# A nanobody against the molybdopterin synthase sulfur carrier subunit

The nanobody covers a largely hydrophobic patch of strands and loops on the molybdopterin synthase sulfur carrier subunit from Verrucomicrobiota. Aromatic and aliphatic side chains lie beside a loop with acidic residues and exposed backbone. All structures and binding effects here are computed, not measured.

Target: MEQMPIDIKVNFFSYFRDLTECESTVLHLPQGTNLDQALSVIRQQYPKMERMERSTLAAVDLEYVAKNHILKAGEEISLFPPVQGG

Starting nanobody: QVQLQESGGGLVQAGGSLRLSCAASGRTDSLHNVGWFRQAPGKEREFVATITLLYGVRYYTDSVKGRFTISRDNAKNTVYLQMNSLKPDDTAVYYCAARTSPRPFSPDPDDYDYWGQGTQVTVSS

Here is the predicted structure of the unmutated complex.
Amino acid sequence: MEQMPIDIKVNFFSYFRDLTECESTVLHLPQGTNLDQALSVIRQQYPKMERMERSTLAAVDLEYVAKNHILKAGEEISLFPPVQGG
Amino acid sequence: QVQLQESGGGLVQAGGSLRLSCAASGRTDSLHNVGWFRQAPGKEREFVATITLLYGVRYYTDSVKGRFTISRDNAKNTVYLQMNSLKPDDTAVYYCAARTSPRPFSPDPDDYDYWGQGTQVTVSS
Repeated sequence: MEQMPIDIKVNFFSYFRDLTECESTVLHLPQGTNLDQALSVIRQQYPKMERMERSTLAAVDLEYVAKNHILKAGEEISLFPPVQGG
Repeated sequence: QVQLQESGGGLVQAGGSLRLSCAASGRTDSLHNVGWFRQAPGKEREFVATITLLYGVRYYTDSVKGRFTISRDNAKNTVYLQMNSLKPDDTAVYYCAARTSPRPFSPDPDDYDYWGQGTQVTVSS
């Protein structure tokens, strides 16, 4: 008997699409999960992302938030590498 | 070879609103971020907000979250700062700054390559 999970869409940008071989995925996370914990889940599911930890910009609904930000159902995580095309 | 021109500053009562504009010209295709800093008399220039030009990812200093909104219009090469619920502590010269680095943001003014001349915002009580 678990708390109802939340669904969080994750969007991969630029060469992260090549590392993950997808444009997006959906995480099914416990209520109360923060951004840092969600990023850890992403790196576990996509191991090639692990060495990119320090170079990854993560935004929630296209805003940079603190790593302890508590995710809400319907929010989207977007992951950007350090080089953004013009 | 990038020029930044701020506009929209002025005098406003506490609780009021202003919208600042930053128009960019020249080699604007080299820019990755545009943001705002401010400097009150006797204080160091401090970071306010920035936006990435490609994807519109925004970042704000804590003291303006919920009151200020940064936005961009890439067709006009213009970045805006909508300032609501202004307080006397917001009084400062506001500077537009642009960054060519591929990193999406920095609060450090030394990381910005181009600067505008500044526009005065004065909030009276």

Numbering is sequential along each chain, rather than by an antibody scheme. Every mutation is in the binder, and each trial is compared with the baseline, the best design so far.

Initially, CDR2 sets Tyr55 against the target's Phe13 and Phe80, Val57 against Leu62, Glu63 and Phe80, and Tyr59 against Tyr64. The binder's Arg58 hydrogen-bonds to the target backbone at Asp61, Leu62 and Tyr64, and framework Tyr60 meets Glu63. In CDR3, Pro102, Pro104 and Phe105 touch the target's Val83, Leu57 and Tyr64, respectively.

## Trial 1

Mutating threonine 52 to valine, tyrosine 59 to asparagine and proline 104 to arginine is predicted to impair binding greatly. No reliable pose emerges. Asparagine may be too small to cover the target's Tyr64, and arginine brings charge toward its Leu57.

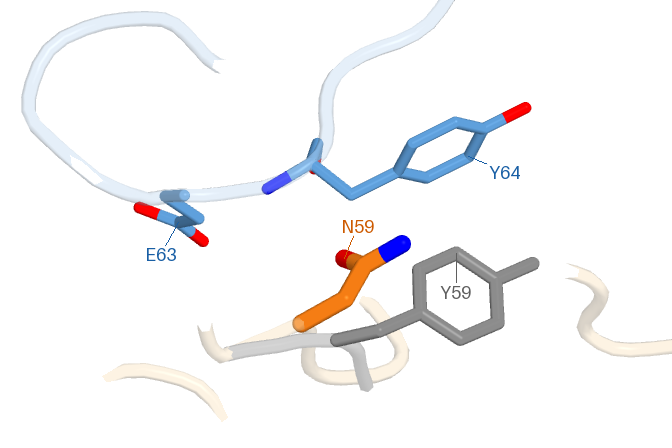
Tyrosine 59 to asparagine near target Glu63 and Tyr64, with the old side chain gray, the new one orange and target residues blue. The close-ups each come from a single predicted structure, whose polar contacts are dashed; only those that persist from model to model count as bonds in the text.

## Trial 2

With tyrosine 55 to aspartate, glycine 56 to arginine, tyrosine 59 to histidine and proline 102 to alanine, the design ranks far worse. Its placement is uncertain, but a carboxylate seems a poor substitute for the ring against the target's Phe13 and Phe80.

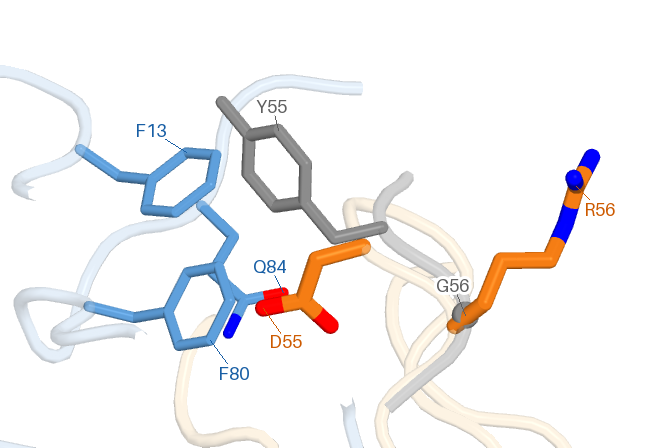
Tyrosine 55 to aspartate and glycine 56 to arginine, overlaid on the baseline pose near target Phe13, Phe80 and Gln84.

## Trial 3

After threonine 52 to valine, tyrosine 55 to phenylalanine and proline 102 to arginine, the modelled interaction gets much weaker. There is no dependable pose to inspect. Phenylalanine keeps the ring, so I would suspect replacing the rigid proline beside the target's Val83, though nothing isolates it.

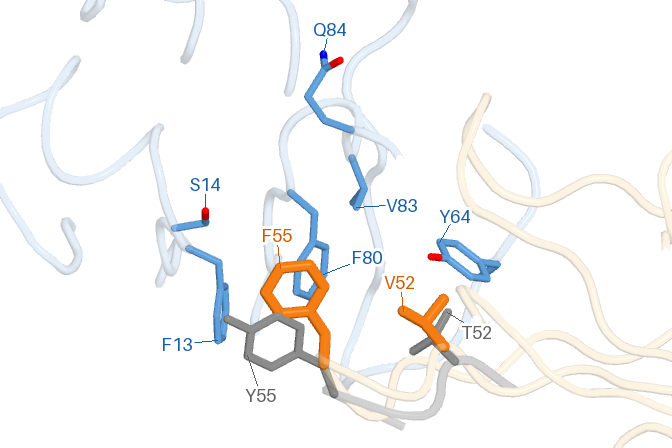
Tyrosine 55 to phenylalanine and threonine 52 to valine, with target Phe13, Ser14, Tyr64, Phe80, Val83 and Gln84.

## Trial 4

The combination of glycine 56 to serine, tyrosine 59 to lysine and proline 104 to lysine ranks far worse. The binder finds no convincing position. Both lysines put charge where rings met the target's Tyr64 and Leu57, which may be costly.

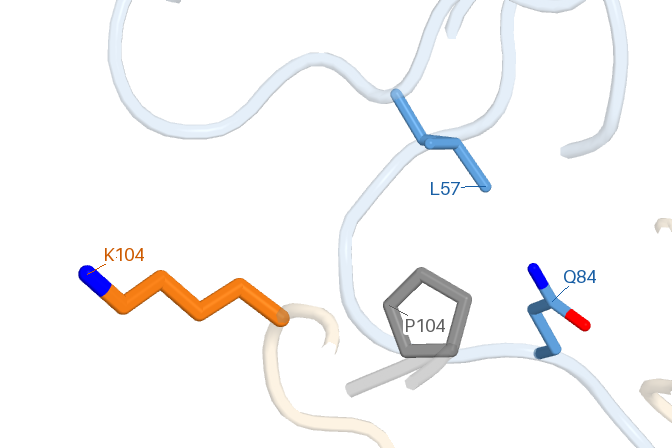
Proline 104 to lysine, overlaid on the baseline pose near target Leu57 and Gln84.

## Trial 5

Changing leucine 54 to arginine, arginine 103 to glutamate and proline 104 to tyrosine is predicted to improve binding. Pro104 touched only the target's Leu57, whereas tyrosine also reaches Phe80, Pro81, Pro82 and Gln84. The new Arg54 and Glu103 merely graze the target's tail, and binder Val57 loses target Glu63. The broad ring is the likeliest contributor, and all three mutations enter the baseline.

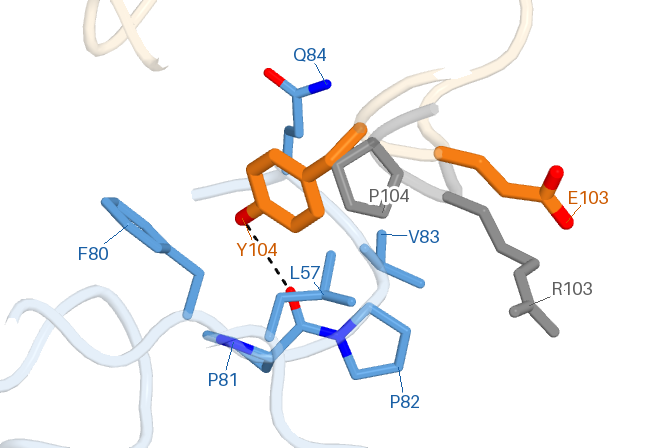
Proline 104 to tyrosine and arginine 103 to glutamate, with target Leu57, Phe80 and Pro81 through Gln84.

## Trial 6

The design ranks worse with histidine 32 to threonine, tyrosine 55 to isoleucine and tyrosine 104 to valine. CDR1 residue 32 loses the target's Gln84, while Ile55 retains both target phenylalanines. Val104 reaches just Leu57 and Val83, suggesting it covers too little of the patch.

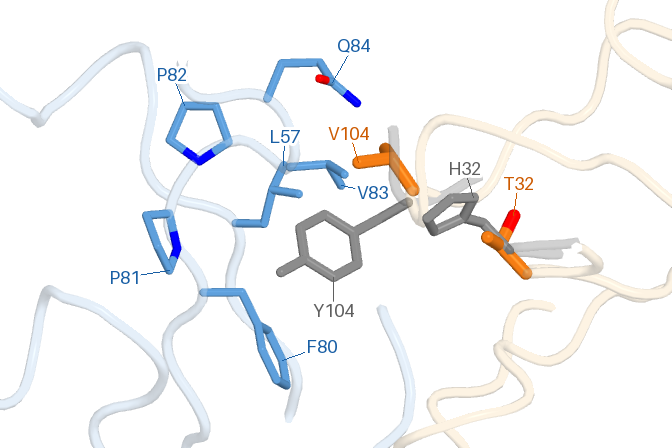
Tyrosine 104 to valine and histidine 32 to threonine, with target Leu57, Phe80 and Pro81 through Gln84.

## Trial 7

Together, histidine 32 to leucine, tyrosine 55 to tryptophan, arginine 58 to lysine and tyrosine 104 to phenylalanine weaken the modelled interaction. The pose moves: Trp55 trades the target's Phe13 for Val83, Lys58 lacks the bond to Asp61, and Phe104 keeps only Leu57 and Phe80. A new salt bridge from binder Lys65 to target Glu63 apparently cannot compensate.

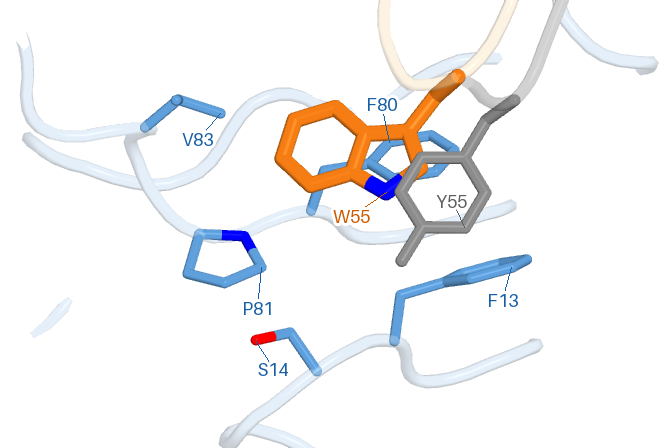
Tyrosine 55 to tryptophan, with target Phe13, Ser14, Phe80, Pro81 and Val83.

## Trial 8

With aspartate 29 to serine, asparagine 33 to glycine, valine 57 to isoleucine and proline 107 to aspartate, the design ranks better. Ile57 keeps the target's Phe80 and exchanges Leu62 for Leu57, so its extra carbon may fit this hydrophobic surface better. The other new residues make no lasting contact, though indirect effects are possible. All four carry forward.

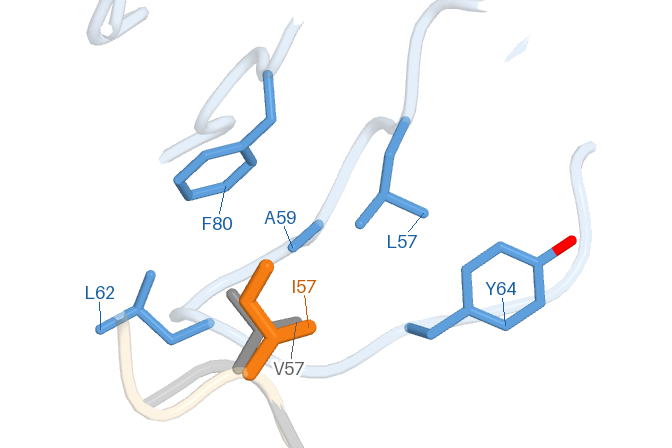
Valine 57 to isoleucine, with target Leu57, Ala59, Leu62, Tyr64 and Phe80.

## Trial 9

Mutating arginine 58 to phenylalanine, tyrosine 104 to tryptophan and phenylalanine 105 to valine is predicted to impair binding. Trp104 packs broadly but lacks the hydrogen bond that Tyr104 now makes to the target's Pro81 backbone. Phe58 loses the Asp61 bond, while Val105 still meets Tyr64. The binder's Tyr60 and Pro102 also lose their contacts, so bulk seems not to replace well-placed polar groups.

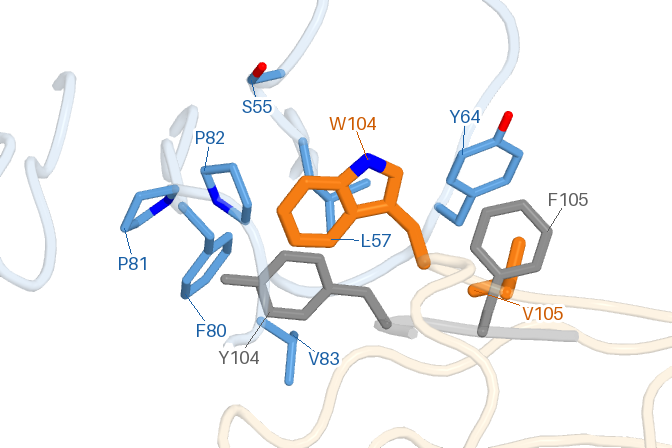
Tyrosine 104 to tryptophan and phenylalanine 105 to valine, with target Ser55, Leu57, Tyr64 and Phe80 through Val83.

## Trial 10

The modelled interaction gets stronger with phenylalanine 105 to valine, serine 106 to threonine and proline 109 to glutamate. Val105 adds the target's Leu57 to its Tyr64 contact, while Thr106 and Glu109 make no steady contact and binder Arg58 stops packing against target Leu62. All three join the baseline. Valine's presence here suggests that the other mutations caused trial 9's decline.

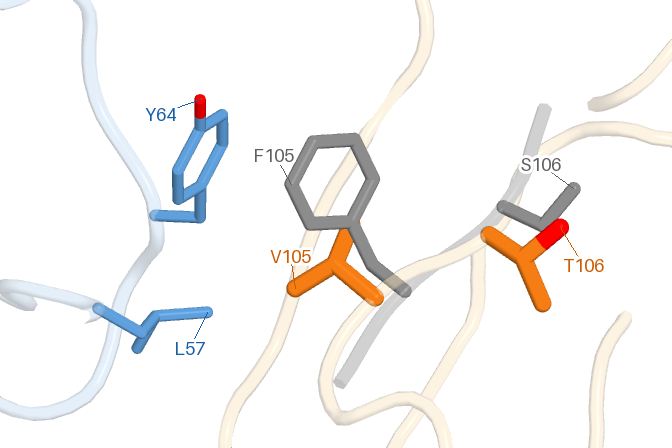
Phenylalanine 105 to valine and serine 106 to threonine, with target Leu57 and Tyr64.

## Trial 11

A design with tyrosine 55 to phenylalanine, isoleucine 57 to leucine and tyrosine 59 to histidine ranks worse. Both replacement rings keep their partners, but the new leucine leaves the target's Leu57 for Leu62 and Glu63. Binder Tyr104 also loses target Leu57 and its Pro81 bond, hinting that small CDR2 changes can unsettle CDR3.

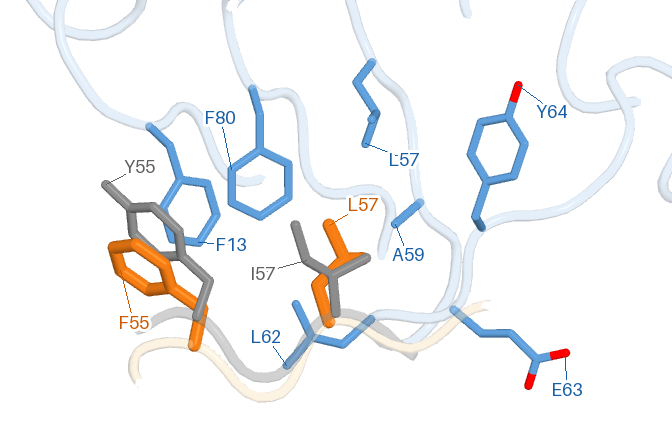
Isoleucine 57 to leucine and tyrosine 55 to phenylalanine, with target Phe13, Leu57, Ala59, Leu62 through Tyr64 and Phe80.

## Trial 12

Changing tyrosine 55 to lysine, tyrosine 59 to isoleucine and tyrosine 104 to valine is predicted to impair binding severely. No trustworthy pose remains, plausibly because the rings covering the target's Phe13, Tyr64 and Phe80 all go at once.

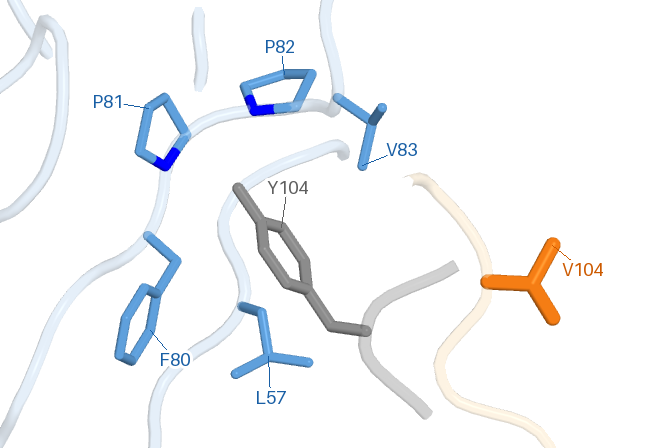
Tyrosine 104 to valine, overlaid on the baseline pose near target Leu57 and Phe80 through Val83.

## Trial 13

With tyrosine 55 to leucine, glycine 56 to tyrosine and arginine 58 to methionine, the modelled interaction gets far weaker. The pose is unresolved. Gly56 only brushed the target's Leu62, but its flexibility may shape the CDR2 turn, and methionine lacks arginine's side-chain hydrogen-bond donors.

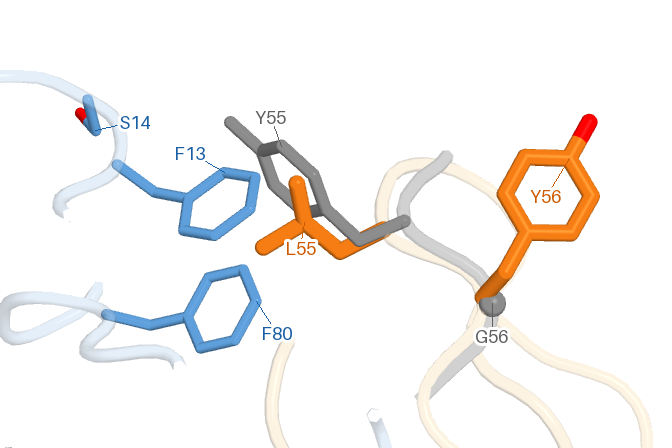
Tyrosine 55 to leucine and glycine 56 to tyrosine, overlaid on the baseline pose near target Phe13, Ser14 and Phe80.

## Trial 14

Combining isoleucine 57 to valine, tyrosine 104 to leucine and valine 105 to leucine gives a design that ranks worse. Val57 swaps the target's Leu57 for Leu62, and Leu104 loses Val83 and the Pro81 bond. Leu105 keeps the same partners, so the other two mutations look more responsible.

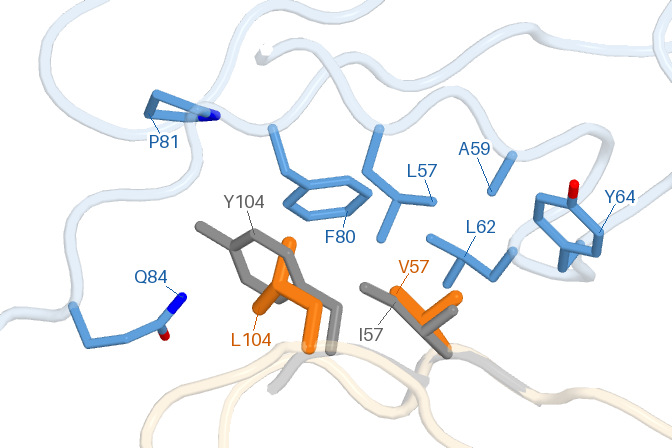
Tyrosine 104 to leucine and isoleucine 57 to valine, with target Leu57, Ala59, Leu62, Tyr64, Phe80, Pro81 and Gln84.

## Trial 15

Mutating tyrosine 55 to leucine, glycine 56 to histidine, proline 102 to tryptophan and valine 105 to serine is predicted to impair binding sharply. Without a credible pose, the cause is unclear. Both loops may change shape, and serine offers little hydrophobic surface to the target's Leu57 and Tyr64.

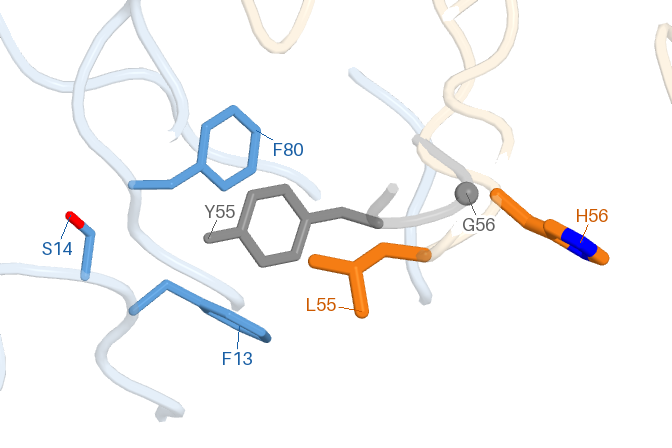
Tyrosine 55 to leucine and glycine 56 to histidine, with target Phe13, Ser14 and Phe80.

## Trial 16

After arginine 58 to leucine, proline 102 to asparagine and tyrosine 104 to arginine, the design ranks far worse. The binder shifts, with Leu58 losing the target's Asp61 and Asn102 losing Val83. Arg104 bonds to the backbone of the target's Arg54 but abandons Phe80, Pro81 and Val83. Binder Tyr55 also leaves target Phe13, and the new contacts elsewhere seem poor compensation.

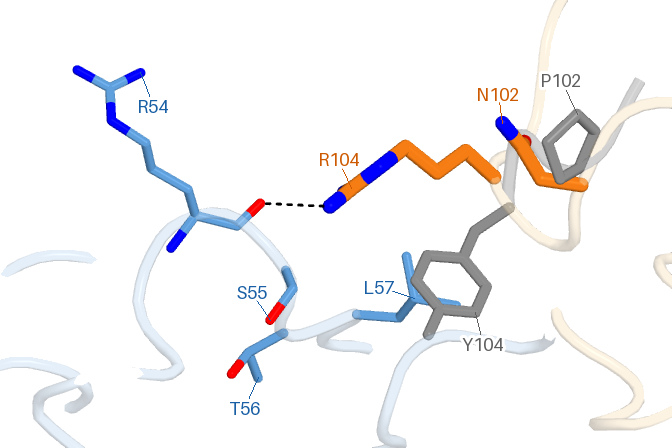
Tyrosine 104 to arginine and proline 102 to asparagine, with the old binder overlaid on the new pose near target Arg54 through Leu57.

## Trial 17

The modelled interaction gets much weaker with tyrosine 55 to tryptophan, isoleucine 57 to glutamate and tyrosine 104 to lysine. No pose is well supported. Two charges replace residues that lay against the target's Leu57 and Phe80, where shedding water would probably be expensive.

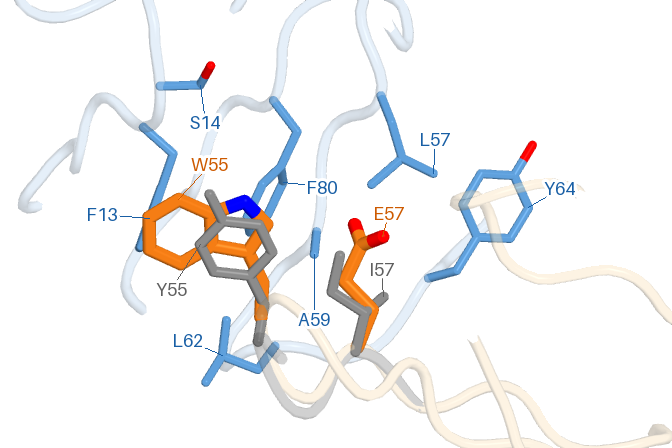
Tyrosine 55 to tryptophan and isoleucine 57 to glutamate, overlaid on the baseline pose near target Phe13, Ser14, Leu57, Ala59, Leu62, Tyr64 and Phe80.

## The overall best and what the target wants

The trial 10 design, carrying the mutations from trials 5, 8 and 10, ranks far better than the start. Its predicted interface has moderate confidence.

Final nanobody: QVQLQESGGGLVQAGGSLRLSCAASGRTSSLHGVGWFRQAPGKEREFVATITLRYGIRYYTDSVKGRFTISRDNAKNTVYLQMNSLKPDDTAVYYCAARTSPEYVTDDEDDYDYWGQGTQVTVSS

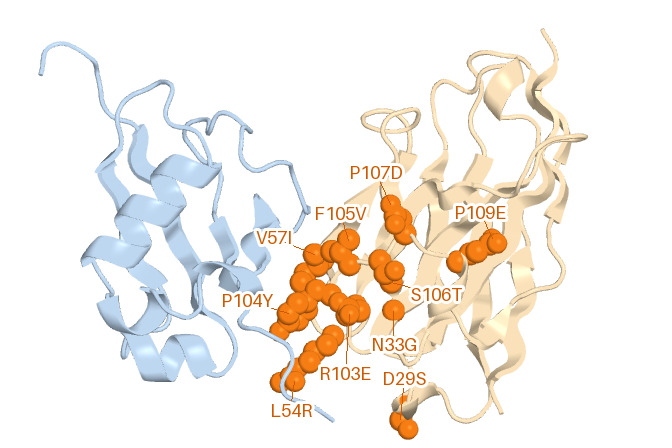
The final complex, with the target pale blue, the binder pale orange and side chains differing from the start as orange spheres.

No mutation was tested alone, so each preference is an inference. The predictions favor hydrophobic cover over the target's Leu57 and Phe80. Binder Tyr104 supplies a broad ring plus a hydrogen bond to the Pro81 backbone, flanked by branched aliphatic Ile57 and Val105.

Around this core, they favor keeping binder Tyr55 against target Phe13 and Phe80, Tyr59 against Tyr64, Tyr60 against Glu63, and Pro102 against Val83. Position 58 pairs its backbone with the target's Leu62 and Tyr64 using several different side chains, but only arginine also bonds to Asp61.

They disfavor charge at binder positions 55, 57, 59 and 104, and replacing Gly56: every design with such a change ranks far worse.